# Tuning a minibinder against a Mesorhizobium PIN domain

The target is a PIN domain-containing protein from Mesorhizobium. Its binding site is a largely helical surface, where hydrophobic side chains lie among charged ones. Every structure and binding effect described here is computed, and none has been measured.

Target sequence: MKVMLDTNVFNHLLEGSIDLASIPGDWEPVITHLQNDEIERTSDPTKRKALQAMVIATVTVKVATESAVWGTSRWGEAKWSGPASQYNTLKTQLDAEKRRPSNTNDALIADTCIQNGFLLVTNDQALTKVATANGCSVRDLRTKR

Starting binder, 63 residues: SREQEEKDRRRVRRLQEEARASLREYRAARAAGDRRAEDRAAHKIKAFLEGIRDVREEARRMQ

Structure prediction before any mutation:
Amino acid sequence: MKVMLDTNVFNHLLEGSIDLASIPGDWEPVITHLQNDEIERTSDPTKRKALQAMVIATVTVKVATESAVWGTSRWGEAKWSGPASQYNTLKTQLDAEKRRPSNTNDALIADTCIQNGFLLVTNDQALTKVATANGCSVRDLRTKR
Amino acid sequence: SREQEEKDRRRVRRLQEEARASLREYRAARAAGDRRAEDRAAHKIKAFLEGIRDVREEARRMQ
């Protein structure tokens, strides 16, 4: 089963609030380039390297977003067929919950999960609410929950 | 090959235990402000997590 990991999952693994052993071995972790881009913007170079290492070691597949993404993978051809894309709806609903700089990336990630049938792993309450309302299955792996 | 699957699961569990120990070292080093220890722990985390990935990829290829 393919499972989309949002960027904070890697932070939580590093911090210990997600237990590495709690990730089922039959899950196939995936990301888009957006998670890598967010990690590259981490200012602490040691933390950035640790997060990058976590991604390389845990993620089996990198998938293209369903939006127009510059730079190409075979899956990254942006086929924004207007009726299938839910990016604008997701972005609008996220902004209505709480306007944040991350809402664009969150909407792109959630749209990718919906279009591909991926389980979304996140602890973000606004993203969980919006993604679930639009047909995305969501899981929070933090051990305190 | 049920026997091989059990061997792979044991290998993964051992690697997970080592990765968790290295994560604890990372957090302790970060709390102490010890950047060299932090970097060493990060390299260990990477190595053990890559080991887990390698076992799982090899198991899939053997299907």

Two binder helices face target L14, L20, A50, M54 and A57, with target E15, D19, D44, K47 and K49 nearby. Each candidate makes substitutions in the parent, the best design so far, and is compared with it.

## Candidate 1: D39S+R60M

Problem: In the binder's second helix, D39 grazes target T46 and R60 has no lasting contact. How does D39S+R60M alter recognition?

Solution: Predicted recognition worsens, and the parent stays. The complex cannot be modelled reliably, and the sparse original contacts don't explain why.

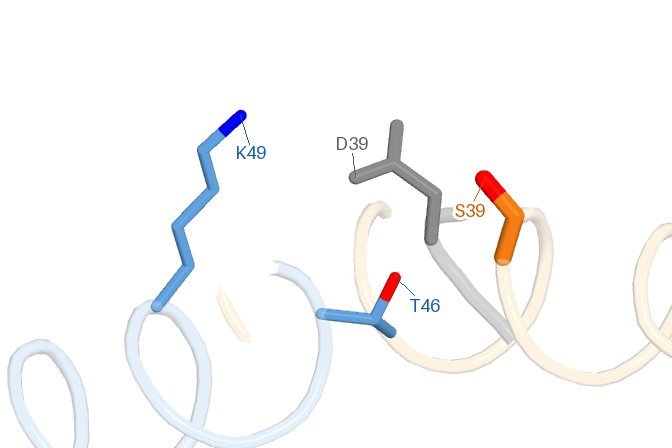
D39S near target T46 and K49, with the old side chain gray, the new one orange and target residues blue. Dashes in these pictures mark polar contacts in a single prediction; the description keeps to bonds found in a majority of the models.

## Candidate 2: L49K+E50V+R53F

Problem: Along the second helix, L49 rests against target L20, M54 and A57, E50 meets target A57, and R53 hydrogen-bonds to the backbone of target I56. Is L49K+E50V+R53F likely to hurt the interaction?

Solution: Yes, severely, by prediction, so the parent stays. No dependable binding arrangement emerges. Lysine may be ill suited to a hydrophobic patch, and phenylalanine cannot make arginine's hydrogen bond, but the effects can't be separated.

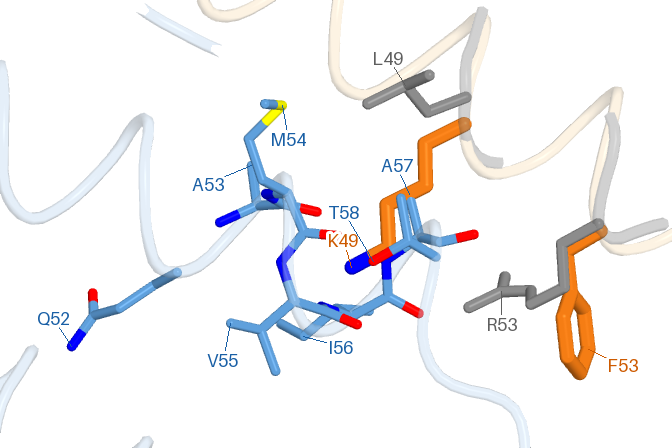
L49K and R53F laid onto the parent's pose, beside target Q52 through T58.

## Candidate 3: L23M+A42L+H43N

Problem: First-helix L23 touches target L14. In the second helix, A42 skims target A50 and H43 has no regular partner. After L23M+A42L+H43N, does the binder bind more or less avidly?

Solution: More avidly, the model suggests, and this becomes the parent. M23 reaches target L13 and M54, L42 meets target L14, T46 and K47, and N43 brushes target T46. The binder shifts, its R30 trading target D44 for E15. Fuller hydrophobic packing may help, though no single substitution can be credited.

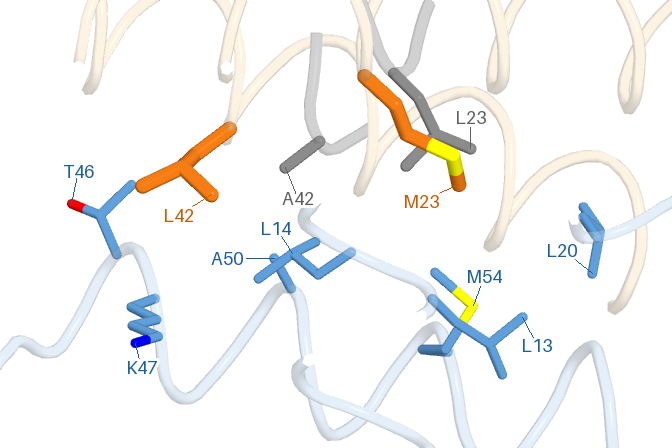
L23M and A42L among target L13, L14, T46, K47 and M54.

## Candidate 4: I52K

Problem: Second-helix I52 only just reaches target A57. Suppose I52K were present: would the binder be poorer?

Solution: Yes, predicted binding is much poorer, and the parent stays. The binder finds no reliable placement. So light a contact explains little; perhaps isoleucine supports the binder's own fold.

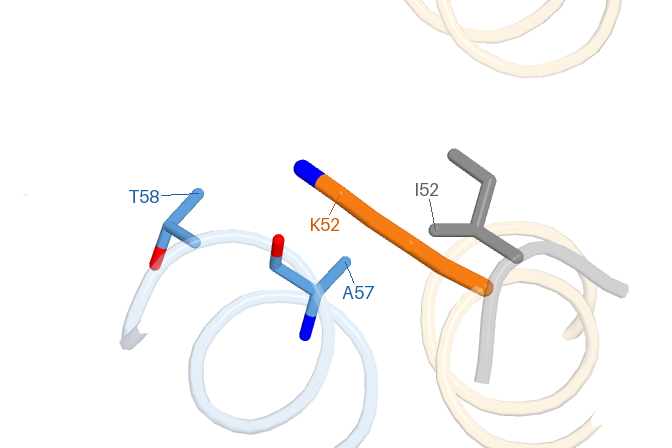
I52K laid onto the parent's pose, near target A57 and T58.

## Candidate 5: K46Q

Problem: The binder's second-helix K46 lies against target K49 and A50. Does K46Q improve binding, or is it a liability?

Solution: It improves predicted binding and is carried forward. Q46 still touches target K49, so the likely benefit is removing a positive charge from beside another.

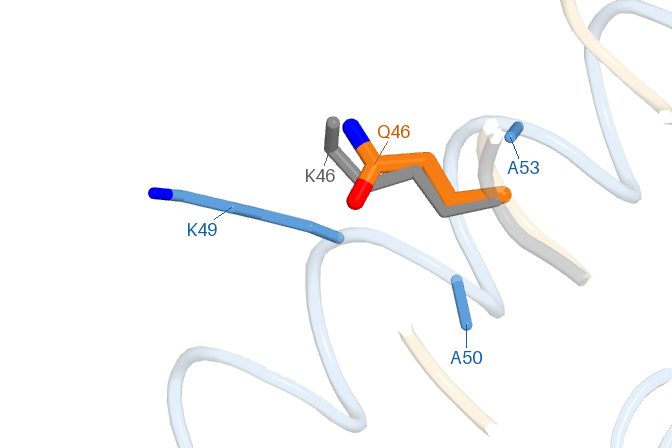
K46Q beside target K49, A50 and A53.

## Candidate 6: M23F+R30K

Problem: In the first helix, M23 now contacts target L14 and M54, and R30 forms a salt bridge with target E15. How does M23F+R30K change recognition?

Solution: Modelled recognition worsens sharply, and both substitutions are dropped. F23 keeps the same partners and K30 keeps the bridge. However, K30 sits near target K47, and binder E38 near target D44. These like-charge pairs, or the rigid ring's fit, could be responsible.

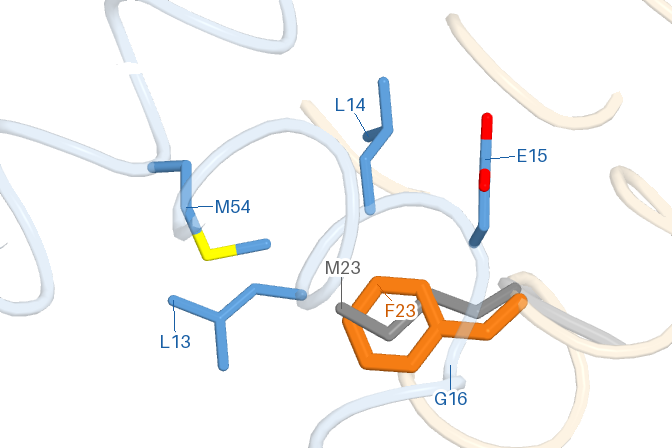
M23F with target L13, L14, E15, G16 and M54.

## Candidate 7: L49A

Problem: Binder L49 now nestles against target A53, M54 and A57. Would L49A harm the interaction?

Solution: Yes, the predicted harm is large, and leucine stays. A49 touches target A53 and I56, the binder moves, and its L42 loses target L14. A methyl group is probably too small to fill leucine's place.

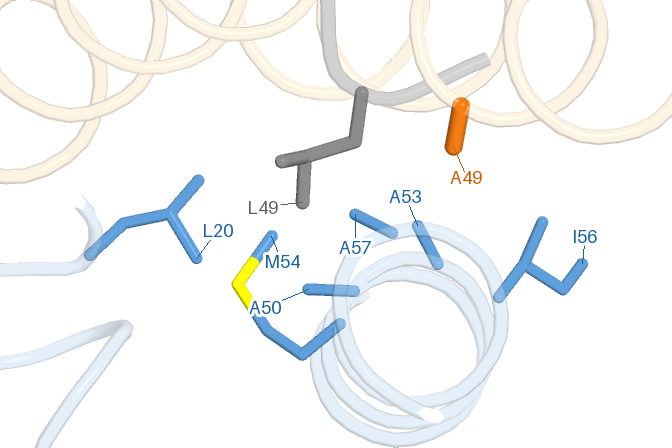
L49A facing target L20, A53, M54, I56 and A57.

## Candidate 8: Q46V+R53W

Problem: On the second helix, Q46 touches target K49 and R53 leans on target I56. With Q46V+R53W, is binding more or less avid?

Solution: Less avid, by prediction, so the parent stays. V46 contacts target K49 and A50, while W53 remains on target I56. These contacts offer no clear cause, though both positions lose polar groups that may suit the site's edge.

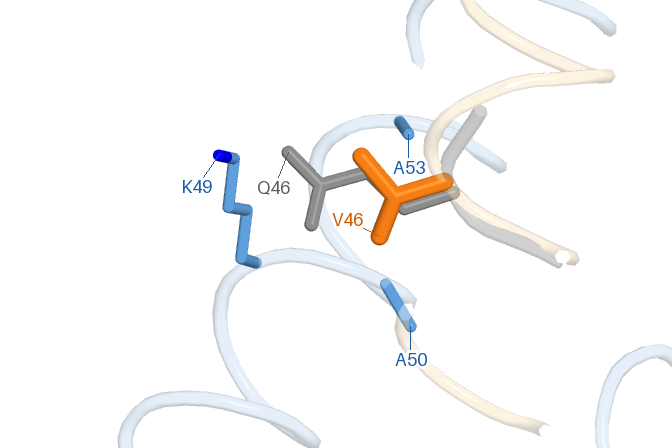
Q46V next to target K49, A50 and A53.

## Candidate 9: R35Y

Problem: Second-helix R35 makes a salt bridge with target D44. Would R35Y make this a poorer binder?

Solution: Yes, a far poorer one in the model, and arginine stays. Y35 finds no consistent partner, and the binder shifts, also losing its R30 bridge to target E15. Arginine's charge and reach plausibly help position this end of the helix.

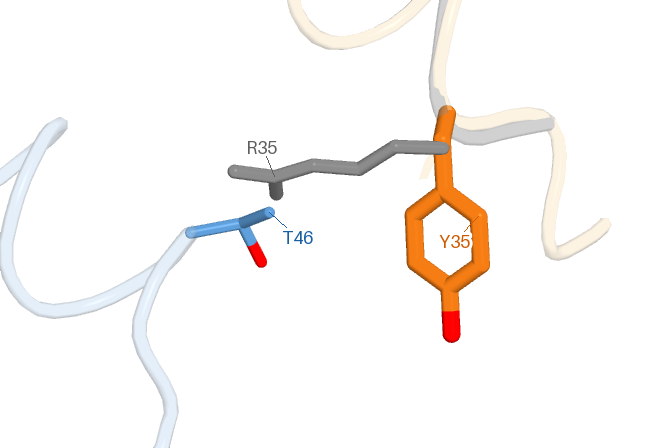
R35Y near target T46, with the old binder laid onto the new pose.

## Candidate 10: R20A

Problem: First-helix R20 forms a salt bridge with target D19. Is R20A an improvement or a liability?

Solution: It is a predicted liability and is dropped. A20 makes no lasting contact, probably because it is too short to reach the target.

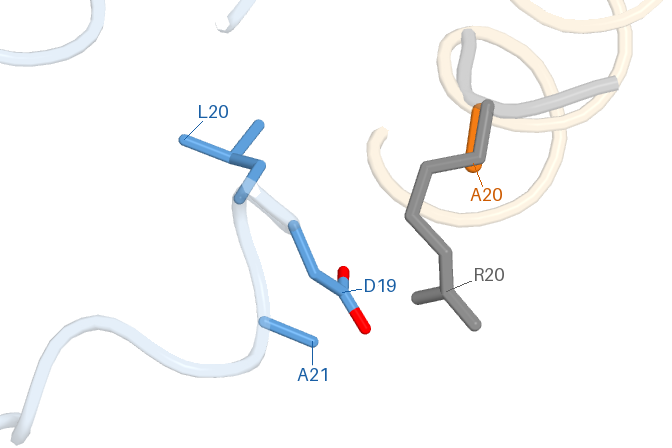
R20A opposite target D19, L20 and A21.

## Candidate 11: R20H+E50F

Problem: Binder R20 pairs with target D19, while binder E50 lightly brushes target A53. What does R20H+E50F do to recognition?

Solution: Computed recognition becomes much worse, and the parent stays. H20 touches target D19 without a salt bridge, and F50 settles on target A53. Either ring may fit less well than the flexible polar chain it replaces.

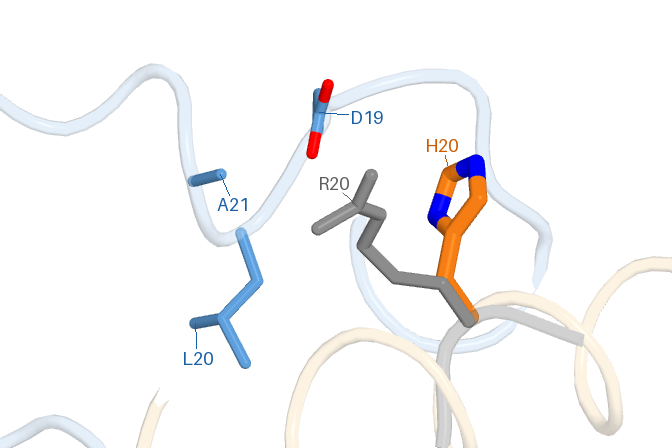
R20H beside target D19, L20 and A21.

## Candidate 12: Q46W+L49V

Problem: Binder Q46 adjoins target K49, and binder L49 covers target A53, M54 and A57. Is Q46W+L49V likely to hurt?

Solution: Yes, it is expected to hurt badly, so neither is kept. W46 spreads over target K49, Q52, A53 and I56. V49 touches target A53, I56 and A57 but misses M54, and binder L42 leaves target L14. Tryptophan's bulk or valine's shorter reach may displace the helix.

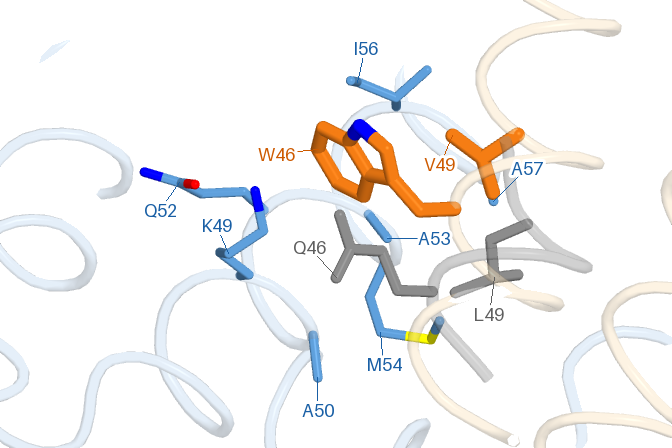
Q46W and L49V along target K49, Q52, A53, M54, I56 and A57.

## Candidate 13: Y26F+L42I

Problem: First-helix Y26 contacts target L14 and E15, and second-helix L42 contacts target L14, T46, K47 and A50. After Y26F+L42I, does avidity rise or fall?

Solution: Predicted avidity rises, making this the parent. F26 sits on target L14 and A50, and I42 on target T46, K49 and A50. As the binder shifts, its R30 returns to target D44 and its R27 regains a hydrogen bond to target L14's backbone. Losing the hydroxyl and moving the branch point may together allow a snugger fit.

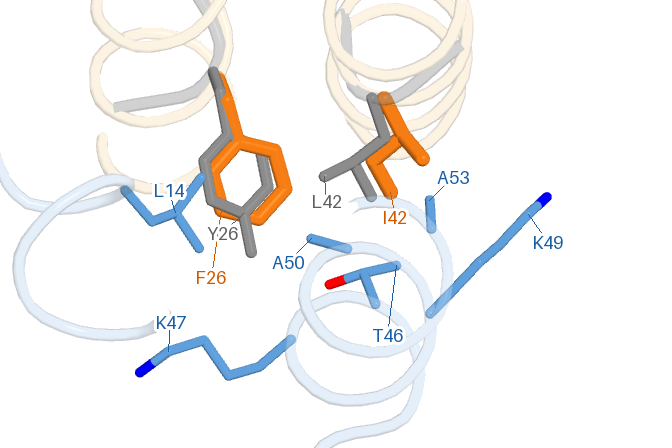
Y26F and L42I near target L14, T46, K49 and A50, with the old binder laid onto the new pose.

## Candidate 14: L49A

Problem: In this parent, binder L49 contacts target L20, M54, A57 and T58. Suppose L49A were made here: would binding be poorer?

Solution: Yes, predicted binding is far poorer, and leucine stays. A49 reaches only target I56 and A57, and the binder slides, pulling its M23 off target L14. Leucine appears to anchor both arrangements.

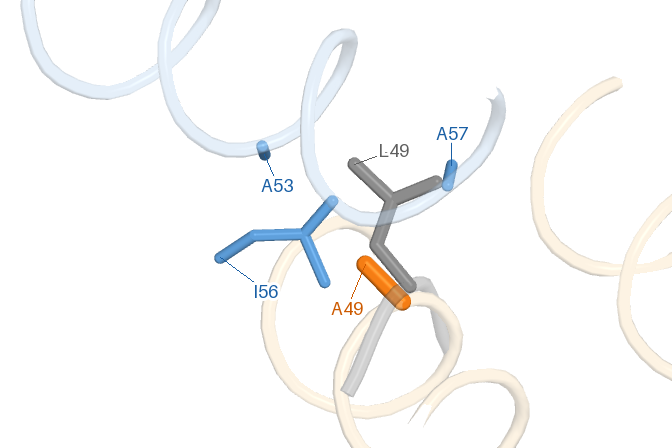
L49A near target A53, I56 and A57, with the old binder laid onto the new pose.

## Candidate 15: I42L

Problem: Binder I42 lies against target T46, K49 and A50. Does I42L help binding, or is it a liability?

Solution: It is a major predicted liability, so isoleucine stays. L42 keeps target K49 and A50 but loses T46. Binder E38's hydrogen bond to target T46 and binder D39's salt bridge to target K49 also disappear. This isolates position 42: with F26 present, isoleucine's branch near the backbone seems to fit better.

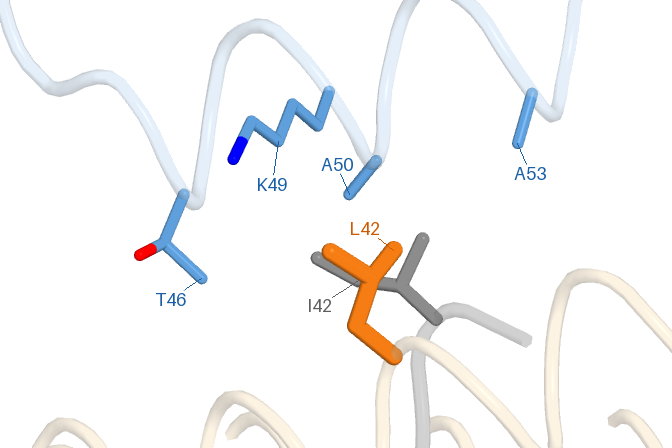
I42L beside target T46, K49, A50 and A53.

## Candidate 16: R20E

Problem: Binder R20 still forms its salt bridge with target D19. How does R20E alter recognition?

Solution: Predicted recognition is about the same, and the parent stays. E20 sits near the like-charged target D19, but touches target L20 and hydrogen-bonds to its backbone. Those contacts may compensate, as alanine could not.

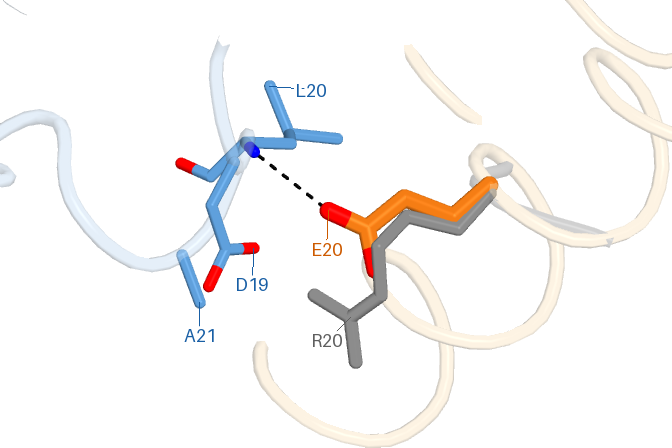
R20E near target D19, L20 and A21.

## What this target wants

The best design is candidate 13, carrying L23M+Y26F+A42I+H43N+K46Q. Its interface is confidently modelled, and its predicted binding is far better than the starting binder's.

Final sequence: SREQEEKDRRRVRRLQEEARASMREFRAARAAGDRRAEDRAINKIQAFLEGIRDVREEARRMQ

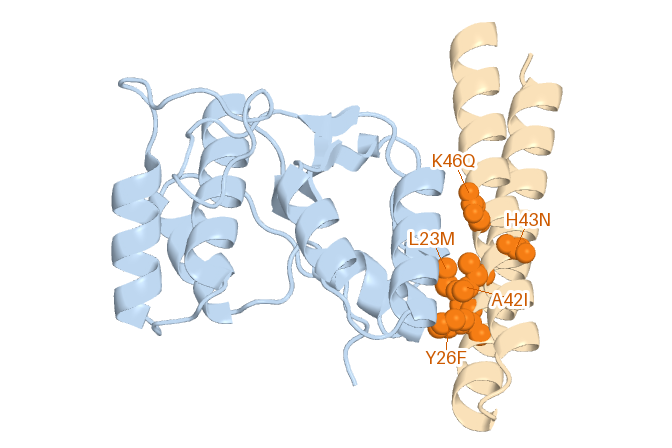
The final complex, with the target pale blue, the binder pale orange and side chains that differ from the start as orange spheres.

The predictions favor a closely fitted hydrophobic center. Binder L49 covers target L20, M54, A57 and T58, while binder I42 fits against target T46, K49 and A50. Binder M23 and F26 cover target L14, though neither substitution is tested alone.

Around that center, they favor polar side chains. Binder position 46 prefers neutral glutamine to lysine, and position 20 accepts arginine or glutamate, suggesting that reach and polar contacts matter more than charge there. Binder R35 is worth keeping near target T46. In the final model, binder R30 and D39 pair with target D44 and K49, and binder R27 and R53 hydrogen-bond to the target's backbone.

On the binder, the predictions argue against alanine at 20 or 49, tyrosine at 35, lysine at 52, and leucine at 42 alongside F26. Every candidate that adds an aromatic ring where there was none also fares worse, although most carry other substitutions that may share the blame.